The target was an integrase DNA-binding domain-containing protein from Bacillota: MISKRRDDKCRVLQQGEWQEPSGRYRYKYTDSLGKRKILYSWRLKEADKMPEGKRADLSLREKERKVQSLQMQGITGSNI

The starting antibody Fv, with each chain numbered sequentially, was: VH: EVQLLESGGGLEQPGGSLRLSCVVSGFSISNHWLNWVRQAPGKGLEWVAIISAGGGKTYHADSVKGRFTISRDDSKNTLFLQMNNLRAEDTAVYYCTTSDYDDYYLTFDFWGQGTLVTVSS VL: DIVMTQSPLSLPVSPGEPASISCRSTQSLESKDLEHLDWYLQKPGQSPQLLIYLVLMQLSGVPDRFSGSGSGTYFTLKISRVEAEDFGVYYCVQLLRRPFTFGQGTKLEIK

Structure prediction before any mutation:
């Protein structure tokens, strides 16, 4: 494997994804207005369980798909 | 299953004291920040106090500072609010809530059902 | 203190109609690339529950008909088609700076 970042379960993290020391995942991206934005979740994938004591929440990658859909919607709606 | 159960509310006279408890089940509170939030009858929500994981830091709203003291006993998985020198404007349902330990952002995650405190002559 | 102001305070709607609630803050809620604005719903006779955090992040189990938007000092919660279970009081909340503050609440009620 080329030097890729991995989470604490040795899963390969995608571009923009990171796992914080607390175990919380984050995803940095730039929105359609050029502003830096960050998503967080305690879960990477939809099948992951929430850690004990954490409220139910979407996984990081579910949130990424929602943001990617919004960016695609903005691209589609801007006459290109 | 996560449950937060408040108790200790009741009727009290101005100048009196009450001690509220919130017993948490379903997880250990040791890594969580804990809050009290109140709601006067027919009114909106007001943050009252927060205590850090481990108990080293406490913060109170100005309206209760010096009269109310938030505390915790992690061995009993319990949050407390000592309420002294009660005033009529302290009449409210008092909720306990939890927040994650992580300092990136806070939310009020789990909520109890509330306990009613009534302060009247 | 950061003052949170909601509009409208009362919003009568029929089931199936859209609803929109705004929230303004007296200071920017942006910090380190996050917008620290959350939405809670208090259904009649119940404790408040978190719906959306950091402006647009829905919890699992919150229907897709709810959406949040906004930045800085102005934020909006929208419900595309109101259902019977959506009635109650909606609060915007900031936990960026103490004292933590709530909007006054918007009562979504049946027309």
């Amino acid at each position: 494997m080329i030097s890729k970042r991995r989470d604490d379960k040795c899963r390969v993290l995608q571009q923009g994804e990171w796992q914080e020391p607390s175990g919380r995942y984050r995803y940095k991206y730039t929105d359609s207005l050029g502003k830096r934005k960050i998503l967080y979740s305690w879960r990477l994938k939809e099948a992951d369980k929430m850690p004990e004591g954490k409220r139910a929440d979407l996984s990081l990658r579910e949130k990424e798909r929602k943001v990617q859909s919004l960016q695609m919607q903005g691209i589609t709606g801007s006459n290109i | 299953e996560v449950q937060l159960l408040e108790s200790g509310g009741g009727l009290e006279q101005p100048g009196g004291s009450l001690r509220l408890s919130c017993v948490v089940s379903g997880f250990s509170i040791s890594n969580h920040w804990l809050n009290w939030v109140r709601q006067a009858p027919g009114k909106g929500l007001e943050w009252v106090a927060i205590i850090s994981a481990g108990g080293g830091k406490t913060y109170h709203a100005d309206s209760v500072k010096g009269r109310f003291t938030i505390s915790r006993d992690d061995s009993k998985n319990t949050l407390f609010l000592q309420m002294n020198n009660l005033r009529a404007e302290d009449t409210a349902v008092y909720y306990c809530t939890t927040s994650d330990y992580d300092d990136y952002y806070l939310t009020f995650d789990f909520w109890g059902q509330g306990t009613l405190v009534t302060v009247s002559s | 203190d950061i003052v949170m102001t909601q509009s409208p305070l009362s919003l009568p709607v029929s089931p199936g109609e859209p609803a929109s609630i705004s929230c303004r803050s007296t200071q920017s809620l942006e910090s380190k690339d996050l917008e620290h604005l959350d939405w809670y719903l208090q259904k009649p006779g119940q404790s408040p529950q978190l719906l959306i955090y950091l402006v647009l992040m829905q919890l699992s189990g919150v229907p897709d008909r709810f959406s949040g938007s906004g930045s800085g000092t102005y934020f909006t919660l929208k419900i595309s088609r109101v259902e019977a279970e959506d009635f109650g009081v909606y609060y915007c909340v900031q936990l960026l700076r103490r004292p933590f503050t709530f909007g006054q609440g918007t009562k979504l009620e049946i027309k």

All structures and outcomes described here were predicted by computation, and none was measured in the lab.

Round 1 introduced light p.Asp33Tyr in CDR-L1, which was predicted to strengthen binding and gave a new incumbent, the design on which further mutations were built. The aspartate had rested against target Arg36 and Ile38. Tyrosine kept both, reached target Lys37 and formed a main-chain hydrogen bond with the backbone of Ile38. A broad aromatic side chain probably lay along this target strand better than a short acid. Elsewhere, light Leu56 met target Lys66, while light Asp64 lost its salt bridge to that lysine and light Met57 left target Leu39.

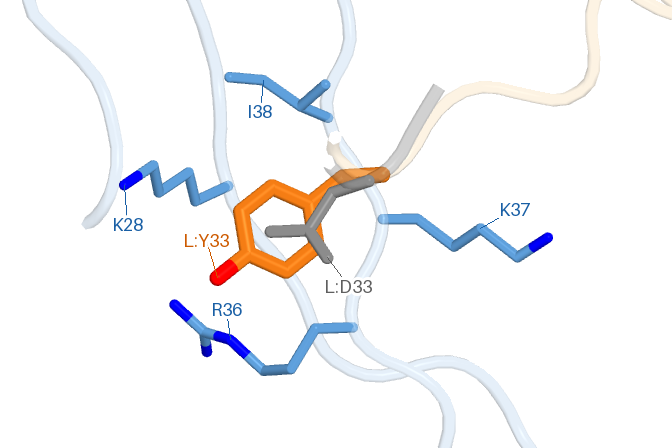
Light p.Asp33Tyr is shown with the old side chain in gray, the new one in orange, and target Lys28, Arg36, Lys37 and Ile38 in blue. Here and below, any dashes link polar atoms that lie close in one sampled model; a bond that most other predictions lack is treated as absent in the text.

Round 2 paired heavy p.Gly26Tyr in CDR-H1 with heavy p.Tyr104Phe in CDR-H3, and the pair underperformed in silico, leaving the incumbent in place. Glycine had only grazed target Glu52, and the tyrosine replacing it found no lasting partner. Heavy Phe104 lay against target Glu20 and Tyr40, as its predecessor had. Light Met57 regained target Leu39, and light Leu56 lost target Lys66. These small shifts did not clearly explain the decline.

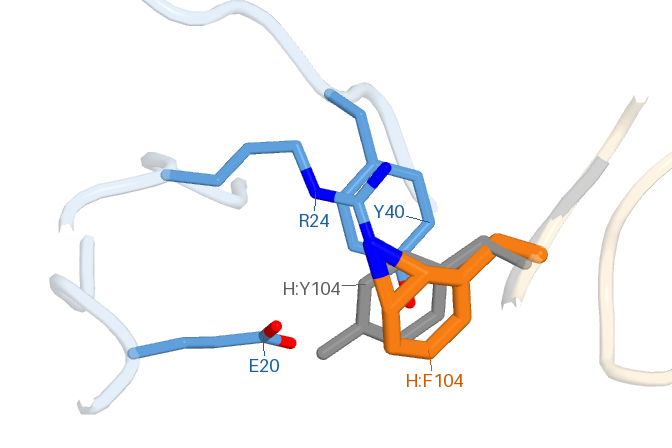
Heavy p.Tyr104Phe is shown beside target Glu20, Arg24 and Tyr40.

In round 3, heavy p.Gly26Pro and the framework mutation light p.Tyr53Trp produced a poorer predicted binder, and neither was kept. Proline, like glycine, only brushed target Glu52. Tryptophan still leaned on target Arg55 and Asp57 but lacked the tyrosine's hydrogen bonds to target Asp57 and Lys63, making the missing hydroxyl a plausible cause. Light Leu56 also left target Lys66. A new salt bridge from light Glu35 to target Lys35 and contact between light Leu59 and target Ala56 evidently did not compensate.

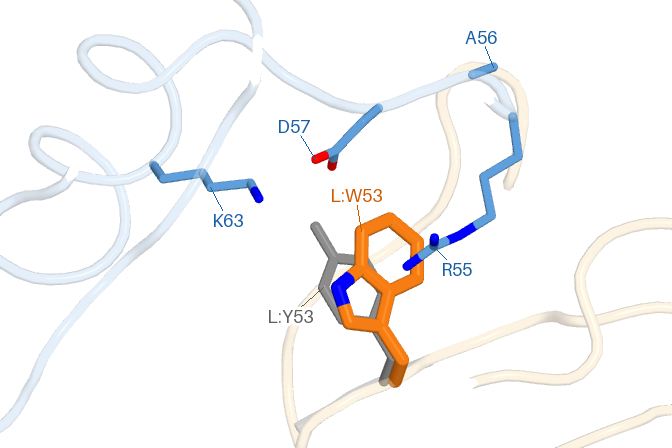
Light p.Tyr53Trp appears with target Arg55, Ala56, Asp57 and Lys63.

Round 4 combined heavy p.Tyr104Glu with light p.Met57Gln in CDR-L2. The variant was predicted to bind more tightly, and both mutations were carried forward. Methionine had simply rested on target Lys63. Glutamine, whose amide can both donate and accept hydrogen bonds, bonded to that lysine and to the backbone of target Ile38 and Tyr40, while also contacting Leu39. Heavy Glu104 gave up the ring's packing against target Glu20 and Tyr40 and only skimmed Arg24 and Tyr40.

Nearby, light Tyr53 and Ser60 gained hydrogen bonds to the backbone of target Tyr40 and Asp57, respectively, and light Leu54 settled against Tyr40. The backbone bond of light Tyr33 and the contact of light Leu56 dropped out. Glutamine looked the likelier source of the gain, but neither mutation was tested alone.

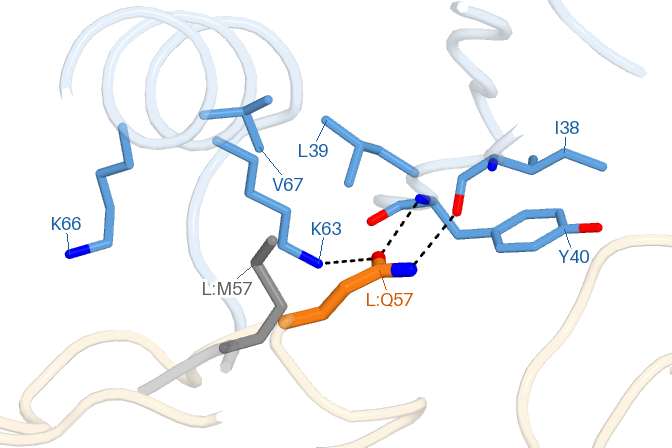
Light p.Met57Gln is drawn among target Ile38, Leu39, Tyr40, Lys63, Lys66 and Val67.

Round 5 made the neighboring CDR-L1 mutations light p.Leu34Val and light p.Glu35Asp, and the result ranked better and became the incumbent. Leucine had packed against target Ile38 and Tyr40, which the smaller valine hardly reached. Glutamate had made only glancing contact with target Lys35 and Lys37, whereas aspartate formed a salt bridge with Lys37. The shorter acid may have placed its charge more precisely against this basic strand, although the two contributions could not be separated.

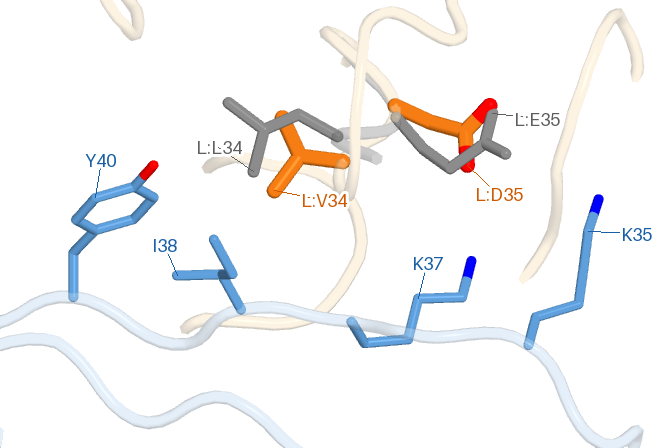
Light p.Leu34Val and p.Glu35Asp are shown with target Lys35, Lys37, Ile38 and Tyr40.

Round 6 tested light p.Tyr33Ile alone, which was predicted to weaken binding and was dropped. In the incumbent, the tyrosine spanned target Lys28, Arg36, Lys37 and Ile38 and had recovered its backbone bond to Ile38. Isoleucine retained only the packing against Ile38. The salt bridges from light Glu30 to target Lys35 and from light Asp35 to target Lys37 also disappeared. Hydrophobicity alone therefore seemed insufficient, and the ring's reach may have helped to seat the whole loop.

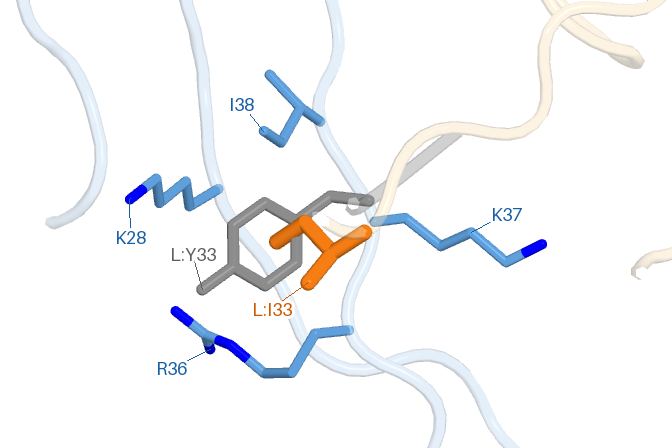
Light p.Tyr33Ile appears beside target Lys28, Arg36, Lys37 and Ile38.

In round 7, heavy p.Gly26Pro by itself ranked about the same as the incumbent, which stayed. Either residue made only marginal contact with target Glu52. Although the background had changed since round 3, this result suggested that the tryptophan had been the costly mutation there.

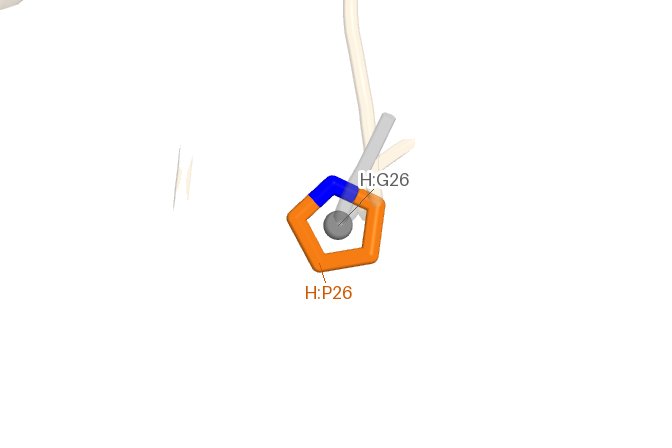
Heavy p.Gly26Pro is shown with no target residue near enough to be drawn.

Round 8 brought together heavy p.His32Arg in CDR-H1 and light p.Leu54Val in CDR-L2, giving a far poorer predicted binder that was discarded. Histidine had lightly touched target Gly53. Arginine hydrogen-bonded to that residue's backbone but put a positive charge close to target Lys54. Valine lost the leucine's contact with target Tyr40, and light Leu50 came away from target Arg55. Light Val34 and heavy Glu104 made new contacts with Tyr40, though the glutamate also approached the like-charged target Glu20. Charge repulsion and lost packing could both have contributed.

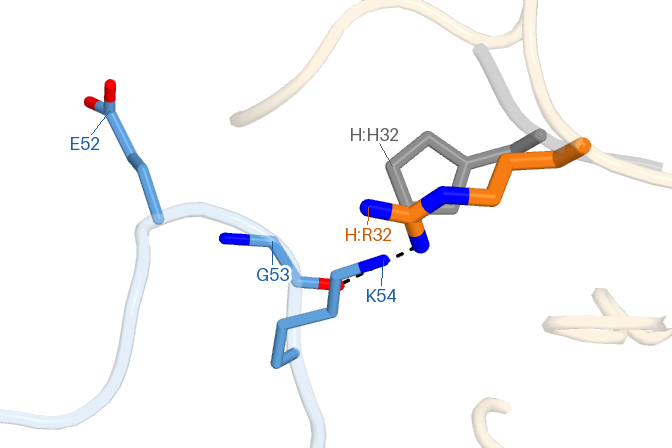
Heavy p.His32Arg is drawn with target Glu52, Gly53 and Lys54.

Round 9 changed CDR-H3 with heavy p.Asp100Ser and heavy p.Asp102Thr. This variant was predicted to bind more weakly, so the aspartates remained. Heavy Asp100 had formed a salt bridge with target Lys54, and serine scarcely reached that lysine or Gly53. Heavy Asp102 had paired with target Arg24, to which threonine offered a hydrogen bond instead. Heavy Glu104 took over the bridge to Arg24, along with the unfavorable closeness to target Glu20. Neutral hydroxyls appeared to be inadequate substitutes for this pair of acids.

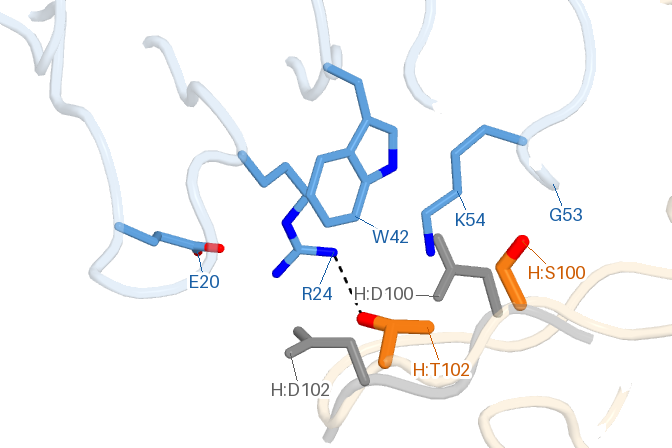
Heavy p.Asp100Ser and p.Asp102Thr are shown with target Glu20, Arg24, Trp42, Gly53 and Lys54.

In round 10, light p.Gln57Leu and light p.Gln58Phe in CDR-L2 ranked far worse than the incumbent and were set aside. Leucine rested against target Lys63 but could not reproduce the glutamine's hydrogen bonds to it or to the backbone of target Ile38 and Tyr40, and contact with Leu39 went too. Phenylalanine packed against target Lys66, where light Gln58 had been only loosely engaged. Light Tyr53 also lost its bond to the Tyr40 backbone, and light Ser60 left target Leu58. Together with round 4, this suggested that the exposed strand backbone favored an amide at light 57 over either hydrophobic residue.

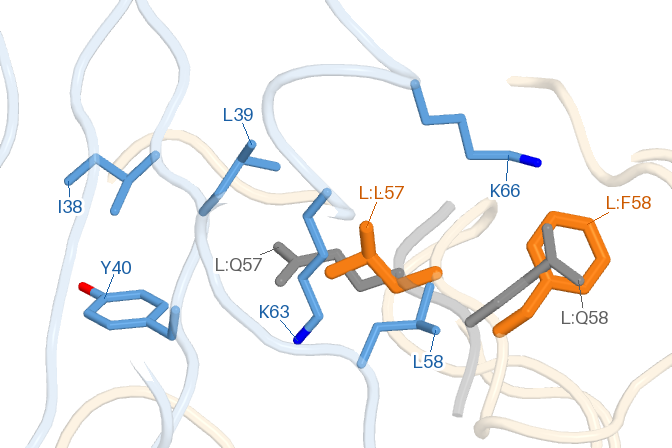
Light p.Gln57Leu and p.Gln58Phe appear among target Ile38, Leu39, Tyr40, Leu58, Lys63 and Lys66.

Round 11 tried light p.Asp35Gly with light p.Leu59Met, which underperformed in silico and did not displace the incumbent. Glycine removed the salt bridge to target Lys37, and the one between light Glu30 and target Lys35 vanished as well, although light Val34 gained contact with target Ile38. In CDR-L2, methionine covered target Arg55 and Ala56 just as leucine had. The contacts pointed toward lost charge pairing, perhaps with a looser CDR-L1, without ruling out a cost from methionine.

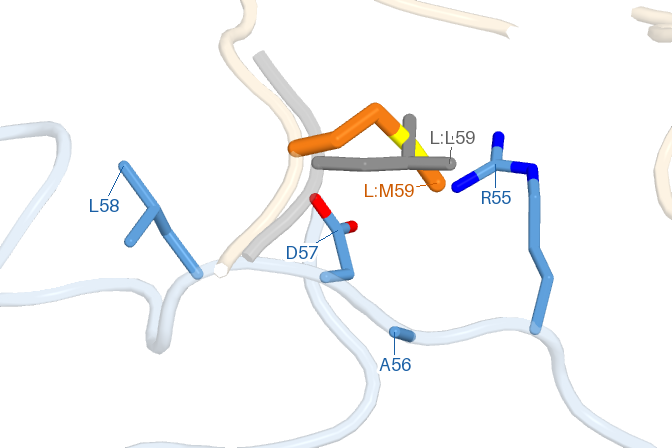
Light p.Leu59Met is shown next to target Arg55, Ala56, Asp57 and Leu58.

Round 12 coupled heavy p.Asp102Ala with the same light p.Leu59Met. Binding was predicted to weaken, and the incumbent held. Alanine gave up the salt bridge and most of the contact with target Arg24, while methionine again kept the leucine's partners. As in round 9, heavy Glu104 paired with Arg24 but came near target Glu20, so it was probably an imperfect stand-in. Because methionine was never tried alone, its share remained unknown.

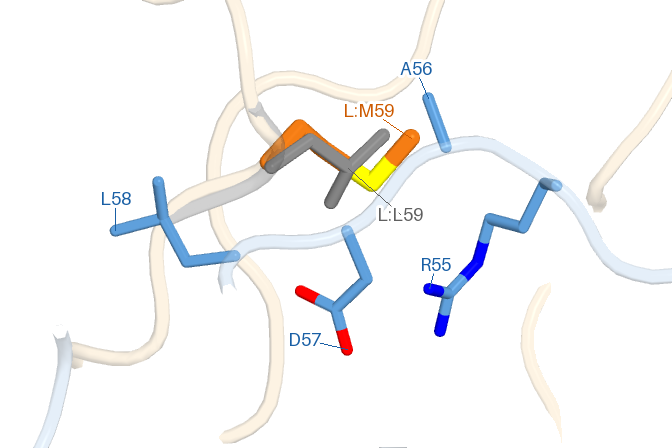
Target Arg55, Ala56, Asp57 and Leu58 are drawn around light p.Leu59Met.

Round 13 introduced heavy p.Glu104Asp and light p.Tyr53Thr, a combination that ranked worse and was not retained. Aspartate kept contact with target Tyr40 and gained a salt bridge to Arg24, at the price of sitting near Glu20. Threonine made no stable contact, forfeiting the tyrosine's packing against target Arg55 and Asp57 and its hydrogen bonds to Asp57, Lys63 and the Tyr40 backbone. Light Ser60 shifted its hydrogen bond from target Asp57 to Ala56 and lost Leu58. Read alongside the tryptophan variant, this implied that light 53 benefited from both the ring and the hydroxyl at its tip.

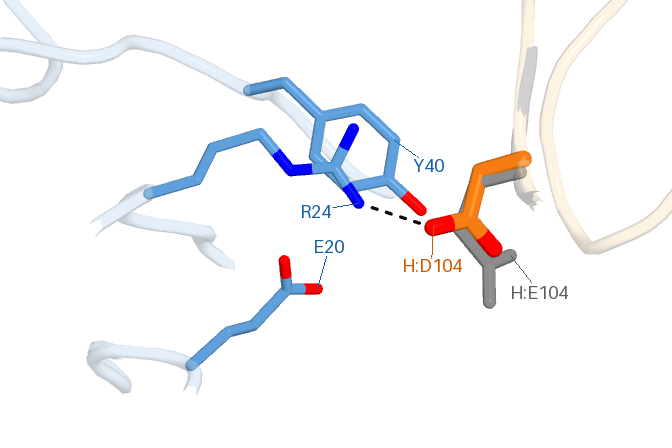
Heavy p.Glu104Asp appears with target Glu20, Arg24 and Tyr40.

In round 14, heavy p.Asp102Thr and heavy p.Asp109Pro were predicted to weaken binding greatly, and both were rejected. Threonine touched target Arg24 without a salt bridge, which again passed to heavy Glu104. Proline, further along CDR-H3, still contacted target Arg55 and hydrogen-bonded to it through the main chain, but the aspartate's charge pairing was gone. Arg55 also lost its hydrogen bond with heavy Thr107 and its packing with light Leu50 and Tyr53. Disruption of this site, built from both chains, plausibly explained the size of the drop.

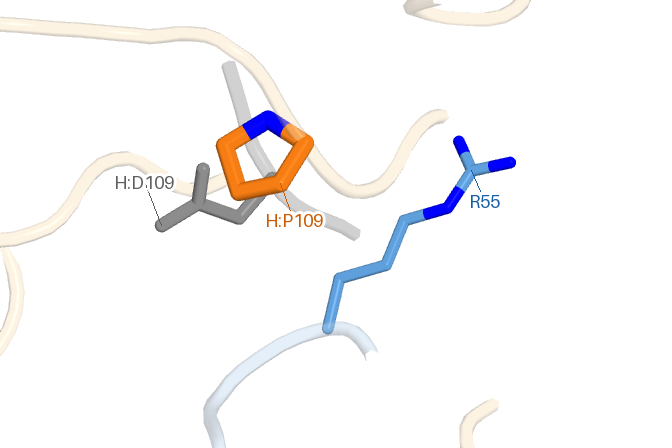
Heavy p.Asp109Pro is shown with target Arg55.

Round 15 tested light p.Tyr33Glu, which was predicted to bind more weakly, so tyrosine stayed. Glutamate contacted only target Arg36, losing Lys28, Lys37 and Ile38 along with the backbone bond, while light Val34 picked up Ile38. Despite the basic surroundings, the new acid formed no salt bridge. This position seemed to reward a flat ring against the long lysine and arginine side chains more than an opposite charge.

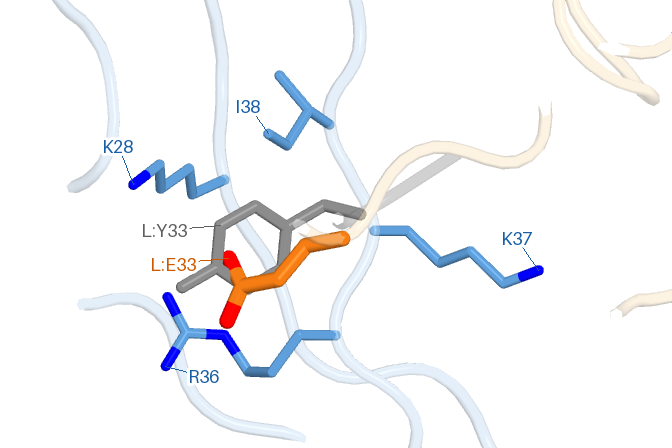
Light p.Tyr33Glu is drawn beside target Lys28, Arg36, Lys37 and Ile38.

Round 16 combined heavy p.Phe110Arg in CDR-H3 with light p.Ser60Tyr in CDR-L2, and the variant underperformed the incumbent in silico by a wide margin. Phenylalanine had lain against target Lys54 and Arg55. Arginine traded that packing for hydrogen bonds to the backbone of target Gly53 and Lys54, bringing positive charge to an already basic loop. Tyrosine added target Ala56 to the serine's contacts with Asp57 and Leu58 but lost the bond to the Asp57 backbone. Either trade could have been costly, and neither was kept.

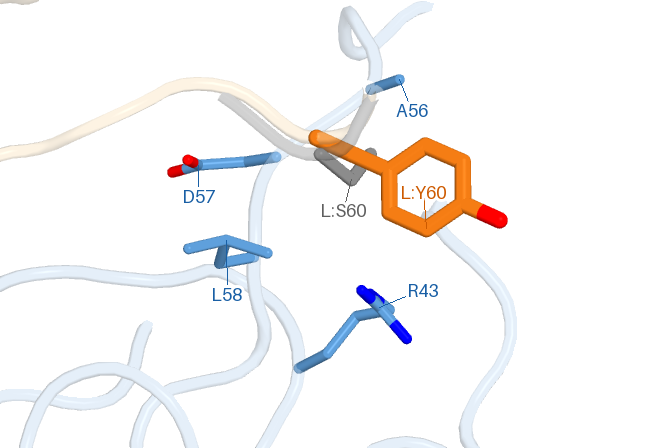
Light p.Ser60Tyr appears with target Arg43, Ala56, Asp57 and Leu58.

The best design overall was the incumbent from round 5, a far better predicted binder than the starting Fv, with a confidently modelled interface. It carried heavy p.Tyr104Glu and light p.Asp33Tyr, p.Leu34Val, p.Glu35Asp and p.Met57Gln.

Its sequence was: VH: EVQLLESGGGLEQPGGSLRLSCVVSGFSISNHWLNWVRQAPGKGLEWVAIISAGGGKTYHADSVKGRFTISRDDSKNTLFLQMNNLRAEDTAVYYCTTSDYDDEYLTFDFWGQGTLVTVSS VL: DIVMTQSPLSLPVSPGEPASISCRSTQSLESKYVDHLDWYLQKPGQSPQLLIYLVLQQLSGVPDRFSGSGSGTYFTLKISRVEAEDFGVYYCVQLLRRPFTFGQGTKLEIK

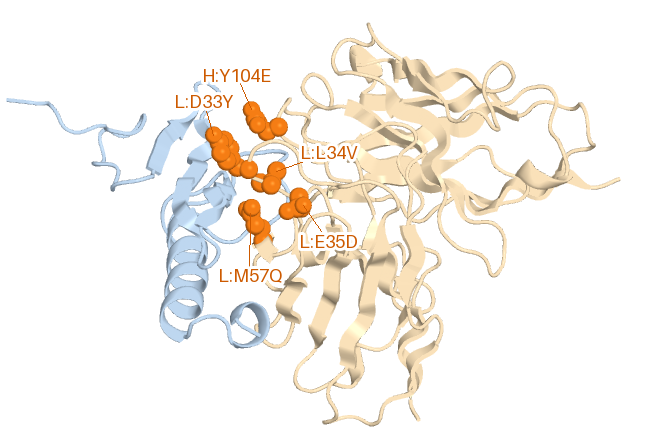
The whole final complex is shown with the target in pale blue, the binder in pale orange and the side chains that differ from the start as orange spheres.

Taken together, the predictions favored a light chain that followed the target strand from Lys35 to Tyr40 and hydrogen-bonded to its backbone. The clearest preference, supported by single mutations, was for tyrosine at light 33 over aspartate, glutamate or isoleucine. Paired mutations pointed less directly to glutamine at light 57, tyrosine at light 53, leucine at light 54 against target Tyr40, and a short acid at light 35 facing target Lys37.

On the heavy chain, the predictions favored aspartates at 100, 102 and 109, opposite target Lys54, Arg24 and Arg55, with phenylalanine at 110 against Lys54 and Arg55. Heavy 26 tolerated proline, and heavy 104 did not appear to need a ring. The changes to avoid, on this computed evidence, were neutralizing those acids, placing arginine near target Lys54, and exchanging the hydrogen-bonding side chains at light 53, 57 and 60 for ones that offered only packing or could not reach.